Scientist: The target is a response regulator receiver domain-containing protein from Chitinophaga: MTRKILITESEVDIKLLLSSLLKKHYQISFVNDAKLLLEGAFEKPDLFILNSQLPDHNILEVCRRLKSDINTKEIPILIISASEDIDSLMEACPGDDFIRKPFSGSELLAKVHSAINTNITSK

The starting binder is a nanobody: QVQLVETGGGLVQAGGSLRLSCATSGFTSIIILSGWYRQAPGKERELVASILISGEIYYADSVKGRFTISRDNAKNTISLEMNSLKPDDTAVYYCNIIIRPRFFKRNWGQGTQVTVSS

Computed backbone of the complex, before any changes:
């Protein structure tokens, strides 16, 4: 069964670029604003990718909400951030991973693979 | 250091055609995403067309069938052939590239005005 990734991204050409990189191995869906995840109207994925702008208070709140909800707390989260203080993001999203912008396609693929395929053993 | 220069804009009557060109320079790596955006007065900048490194092409619904994007990798140019122009196509047109390895770093041109009179 193909693993599902839900990505917060609003720009169509960036969505296409991310899809072209990831769609060979995963089923990809998008939400334009991370705050929409607080509304609960999404199909449950195997990985959340939260793309944030610095400093993005909404990403920390979304992460806390997802980790407190029984239906989503076991789903790994990968945060894409330009933040120079990733340590504060890690404190709000313990047990999840981060990737700092800018990055290569190979770096993203490695992070996604690690998050999806080793999440059971890392708990 | 990365430079993008748009040319080919101007004033044209409705139903007419224009060809925009974007010359890119100041880098040695590979373009992974290139495209054209436009911004009309009082509106947000919108994607018009783009080409991925794979060759996959996207067109906005409003321009599909009328506009053609192309890329010449040897000359590092991106072109937009615009046919059957409408007054609603009036905007400043910007070219944009992302070059490896900076996946989320856009490089923008300064824009060229396209004005379509009725």
């Amino acid at each position: 069964m193909t693993r599902k990734i839900l990505i917060t991204e609003s720009e169509v050409d960036i969505k296409l670029l991310l899809s072209s990189l990831l769609k060979k191995h995963y089923q990809i869906s998008f939400v334009n604003d991370a705050k929409l995840l607080l509304e609960g109207a999404f199909e449950k994925p195997d990985l959340f990718i939260l793309n944030s702008q610095l400093p993005d208070h909404n990403i920390l709140e979304v992460c806390r909400r997802l980790k407190s909800d029984i239906n989503t707390k076991e789903i790994p989260i990968l945060i894409i951030s330009a933040s120079e203080d990733i340590d504060s993001l890690m404190e709000a999203c313990p047990g999840d991973d981060f990737i700092r912008k800018p990055f290569s396609g190979s770096e993203l693929l490695a992070k996604v693979h690690s998050a999806i395929n080793t999440n059971i053993t890392s708990k | 250091q990365v430079q993008l220069v748009e040319t080919g804009g101007g004033l044209v009557q409705a139903g007419g055609s224009l060809r925009l060109s974007c010359a890119t320079s100041g880098f040695t790596s590979i373009i992974i995403l290139s495209g054209w955006y436009r911004q009309a007065p009082g509106k947000e900048r919108e994607l018009v067309a783009s080409i991925l490194i794979s060759g996959e092409i996207y067109y906005a619904d409003s321009v599909k069938g009328r506009f053609t994007i192309s890329r010449d990798n040897a000359k590092n140019t991106i072109s937009l052939e615009m046919n059957s122009l409408k007054p609603d196509d009036t905007a400043v047109y910007y070219c944009n590239i992302i070059i490896r390895p900076r996946f989320f770093k856009r490089n923008w041109g300064q824009g060229t005005q396209v004005t379509v009179s009725s």

How does it sit?

Colleague: Numbering each chain sequentially, the binder's CDR3 residues F103 and F104 cover a hydrophobic patch including target I14, L17, L18 and F103. Binder R106 forms salt bridges with target E11 and D13, while CDR1, CDR2 and framework residues lie along the helix carrying D13. All structures and outcomes here are model predictions, untested by experiment.

Scientist: Binder I32, in CDR1, grazes target L17. What happens to binding with I32V?

Colleague: It probably stays level. Valine makes no lasting contact, and some packing elsewhere drops away at no apparent cost. The starting design remains our reference, the best so far.

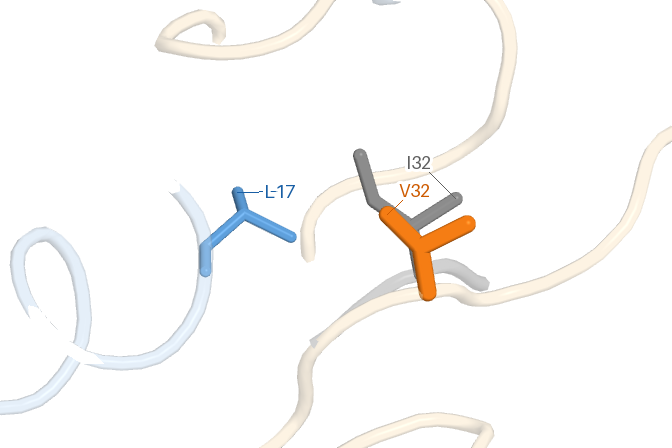
I32V beside target L17, with the old side chain gray, the new one orange and target residues blue. Only one of the repeated predictions is pictured each time, with dashes for its possible hydrogen bonds; the text follows the consensus of the predictions, so the two can differ.

Scientist: Binder R106 touches target I14 besides making its salt bridges. Is binding tighter, looser or the same with R106Y?

Colleague: Far looser, by prediction. No reliable pose emerges, but tyrosine presumably cannot replace a positive charge facing acidic side chains.

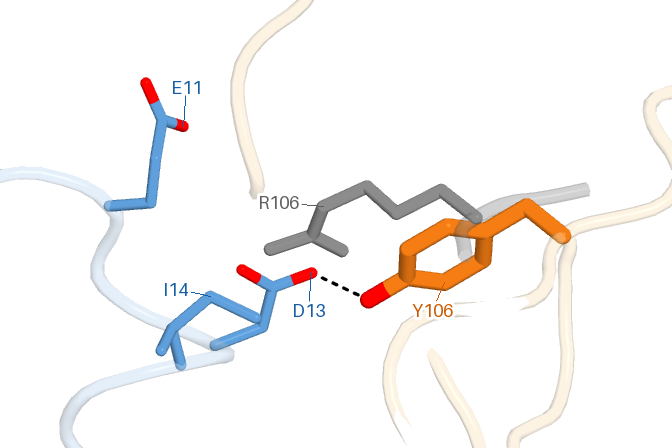
R106Y with target E11, D13 and I14.

Scientist: Binder L33 rests against target D13 and L17, and binder E56 pairs with target K23. How does L33S/E56D affect the favourability of binding?

Colleague: It is predicted to fall sharply, leaving the placement uncertain. Serine offers little hydrophobic surface and aspartate may not reach the lysine, so either mutation could be responsible.

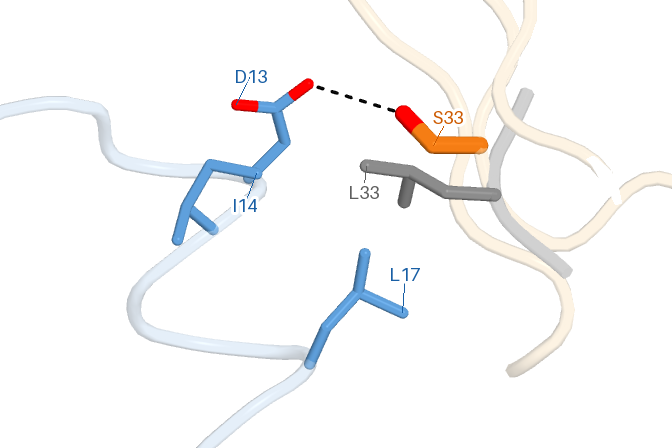
L33S with target D13, I14 and L17.

Scientist: Binder F104 nestles among target I14, L18, N51, I80, K101 and F103. Would F104E bind any differently from the reference?

Colleague: Yes, much more weakly in the model, with no dependable pose. Burying a carboxylate in that largely nonpolar pocket is probably costly.

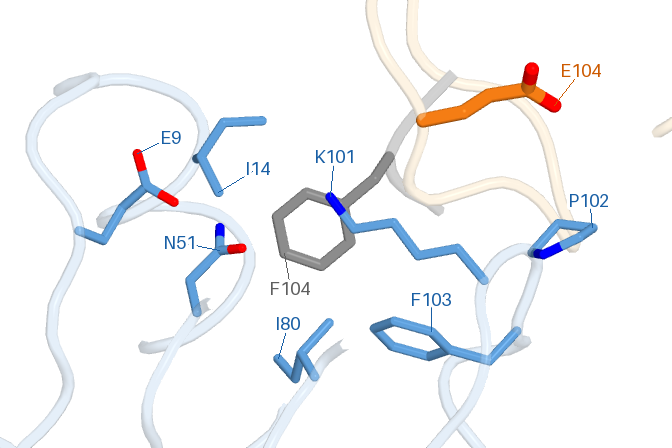
F104E with target residues including I14, I80, K101 and F103.

Scientist: R100E/F104L changes that same pocket residue along with binder R100, which has no stable contact. Is binding enhanced?

Colleague: Yes, predicted binding is greatly enhanced, and this becomes the reference. Binder E100 hydrogen-bonds to the backbone of target G105, L104 sits against target I14 and F103, and binder S50 gains a hydrogen bond to target D13. The new polar contacts or an easier fit for leucine could explain it, but their effects aren't separated.

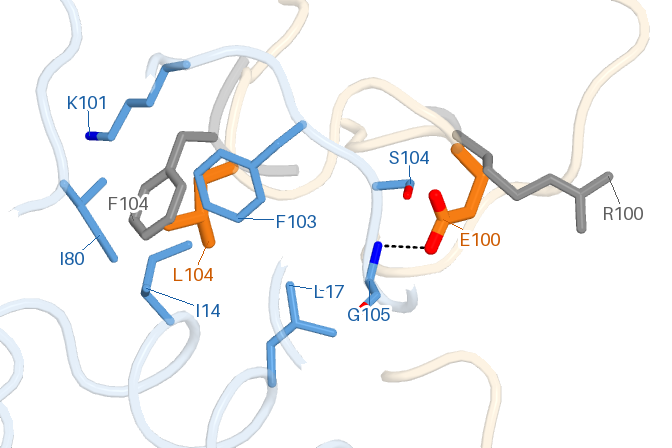
R100E/F104L with target residues including I14, F103, S104 and G105.

Scientist: With binder L104 on that patch and R106 still bridging target E11 and D13, what happens with L104I/R106I?

Colleague: Binding probably deteriorates badly. The binder shifts, its I104 meets target P102, and its I106 finds no steady partner. The backbone hydrogen bond between binder F103 and target F103 disappears, as does binder S50's bond to target D13. Losing the arginine's charge is a likely contributor.

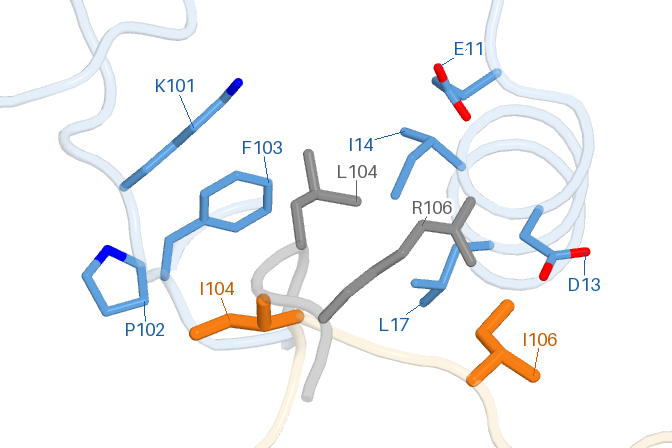
L104I/R106I with target residues including E11, D13, P102 and F103.

Scientist: Binder I98, in CDR3, only brushes target I14 and L17. Your verdict on I98L: tighter, looser or the same?

Colleague: Much looser, the model says. Leucine brushes the same residues, but binder I32 and L33 lose their packing against target L17. Isoleucine's shape may support its neighbours, since its direct contacts don't explain so large a drop.

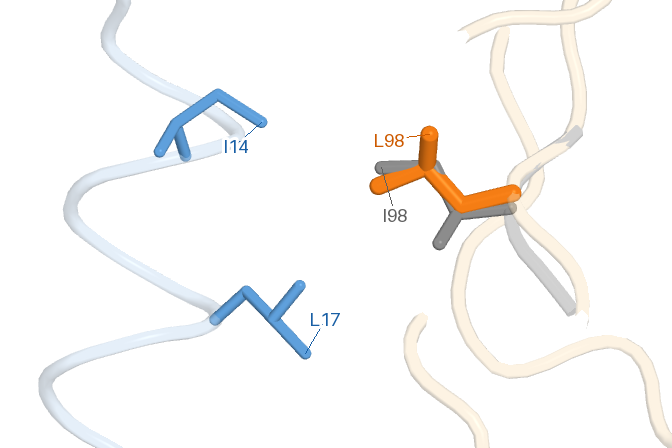
I98L with target I14 and L17.

Scientist: How is the favourability of binding affected by I98V/R106I, replacing that lightly touching isoleucine and the salt-bridging arginine?

Colleague: It is expected to go down. In a shifted pose, binder V98 skims target L17, I106 lies against target D13 and L17, and binder L33 slides to target S20 and L21. The new packing apparently doesn't compensate for the lost interactions.

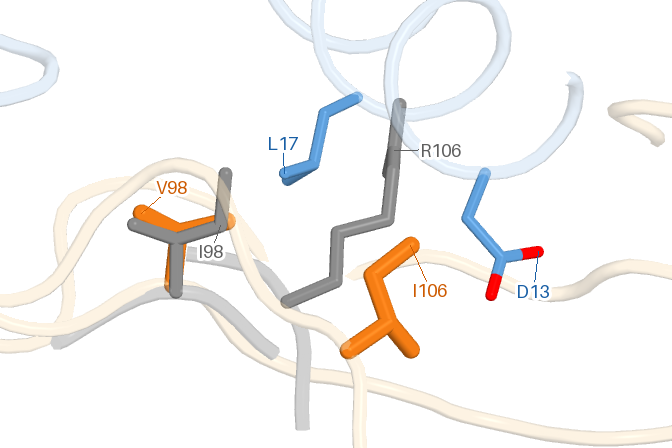
I98V/R106I with target D13 and L17, the old binder superimposed on the new pose.

Scientist: Binder L33 contacts target D13 and L17, and binder S50, in CDR2, hydrogen-bonds to that aspartate. Would L33N/S50K bind any differently?

Colleague: Yes, far more weakly by prediction, without a trustworthy pose. Lysine complements aspartate in charge but may be too long here, while asparagine gives up leucine's nonpolar surface.

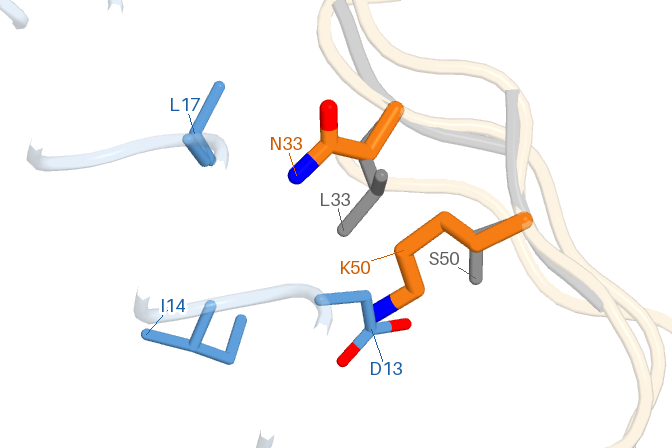
L33N/S50K overlaid on the earlier design's pose, with target D13, I14 and L17.

Scientist: In the reference, binder I32 leans on target L17, and binder K105 has no consistent partner. Does I32V/K105S enhance binding?

Colleague: Yes, modelled binding is enhanced, making this the new reference. V32 keeps the contact, and binder S105 just reaches target K101. Removing a positive charge near that lysine may ease repulsion. I32V alone is about neutral, which hints at K105S, though that comparison uses a different background.

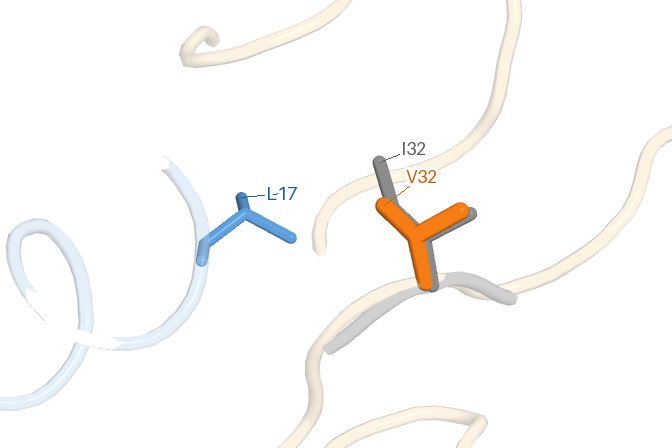
I32V with target L17.

Scientist: Binder F103 touches target L17, L21, F103, S104, G105 and L108. What happens with F103I?

Colleague: Binding probably stays level, so the reference keeps phenylalanine. Isoleucine lets go of target L17 and L21 but retains the other contacts and the backbone hydrogen bond to target F103. An aromatic ring seems dispensable.

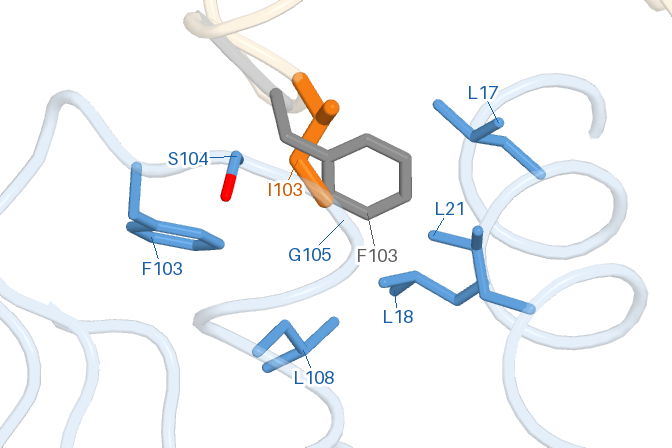
F103I with target residues including L17, L21, F103 and L108.

Scientist: Back to binder L33, against target D13 and L17. Is L33H tighter, looser or the same?

Colleague: Looser, as computed. Histidine touches both residues, but hydrogen bonds vanish between binder S50 and target D13, and between the backbones of binder P101 and target S104. The polar ring may seat the binder less well.

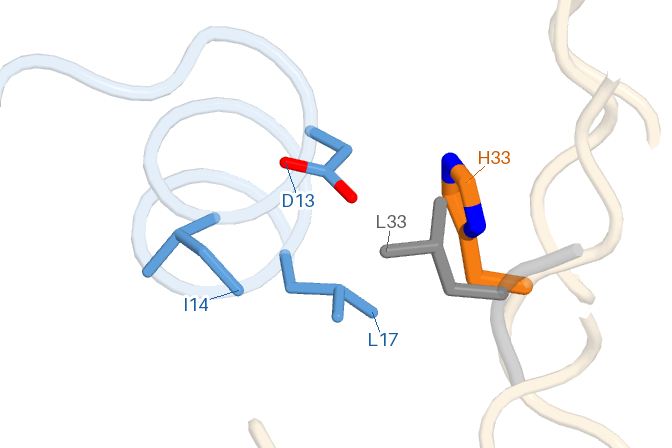
L33H with target D13, I14 and L17.

Scientist: And how does L33T, at that same contact, affect the favourability of binding?

Colleague: It drops steeply in the prediction. Threonine hardly reaches target L17, and binder S50 again loses target D13. Leucine's reach and nonpolar shape probably help hold that neighbouring bond in place.

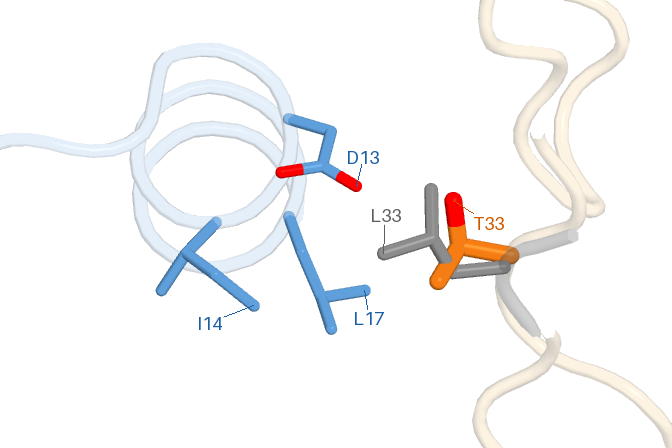
L33T with target D13, I14 and L17.

Scientist: Binder Y58, in CDR2, covers target V12, while binder F103 spans the patch from target L17 to L108. Would Y58I/F103H bind any differently?

Colleague: Yes, probably more weakly. Binder I58 touches target V12 and L16, while H103 keeps the backbone bond but loses target L108. Histidine may be too polar for that patch, though removing the tyrosine could also matter.

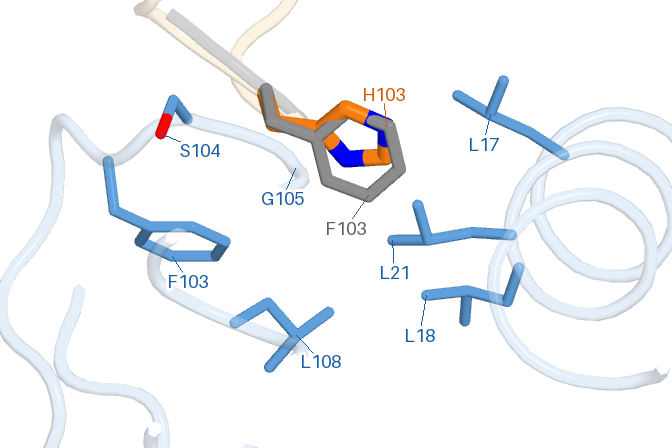
F103H with target residues including L17, L21, F103 and L108.

Scientist: Binder P101 lies against target S104, and their backbones share a hydrogen bond. Is binding enhanced in the P101D variant?

Colleague: Yes, it is predicted to be, and P101D joins the reference. The aspartate only grazes target P102, F103 and S104, but binder E100 gains hydrogen bonds to the backbone of target G105 and S106. Removing proline's constraint may let CDR3 settle more favourably.

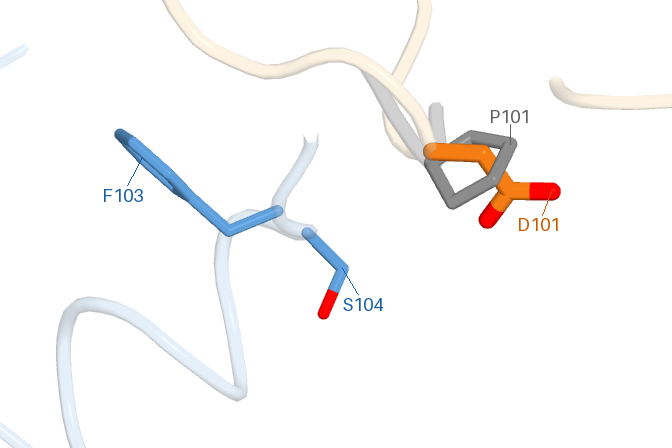
P101D with target F103 and S104.

Scientist: Which design is best overall?

Colleague: The one carrying I32V/R100E/P101D/F104L/K105S, with a confidently modelled interface and far better predicted binding than the start: QVQLVETGGGLVQAGGSLRLSCATSGFTSIIVLSGWYRQAPGKERELVASILISGEIYYADSVKGRFTISRDNAKNTISLEMNSLKPDDTAVYYCNIIIEDRFLSRNWGQGTQVTVSS

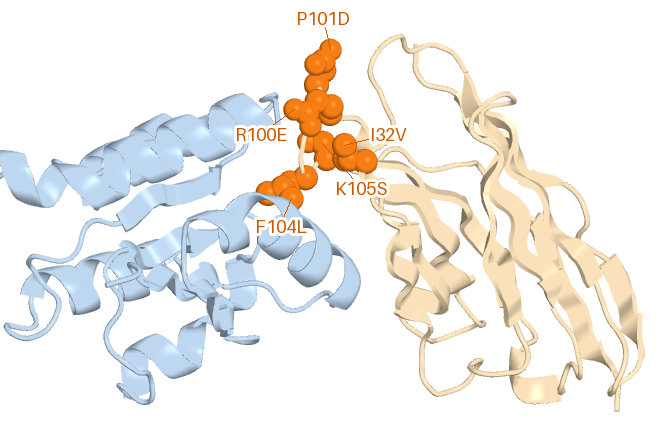
The final complex, with the target pale blue, the binder pale orange and side chains that differ from the start as orange spheres.

Scientist: So what does this target want from a binder?

Colleague: The predictions favour a hydrophobic centre with polar contacts on either side. In the centre, binder position 103 takes phenylalanine or isoleucine and pairs with the backbone of target F103, while leucine at 104 meets target L18 and F103. Binder L33 and I98 pack against target L17, where shape seems to matter as well as hydrophobicity.

On one side, target E11 and D13 favour arginine at binder 106, with a small hydrogen-bonding serine at 50. On the other, binder E100 engages the backbone of target G105 and S106, apparently helped by aspartate replacing proline at 101. Serine may also suit binder 105 better than lysine.

In the binder, the predictions argue against removing the charge at 106, burying an acid at 104, putting polar residues at 33, or assuming that a swap as mild as I98L is harmless.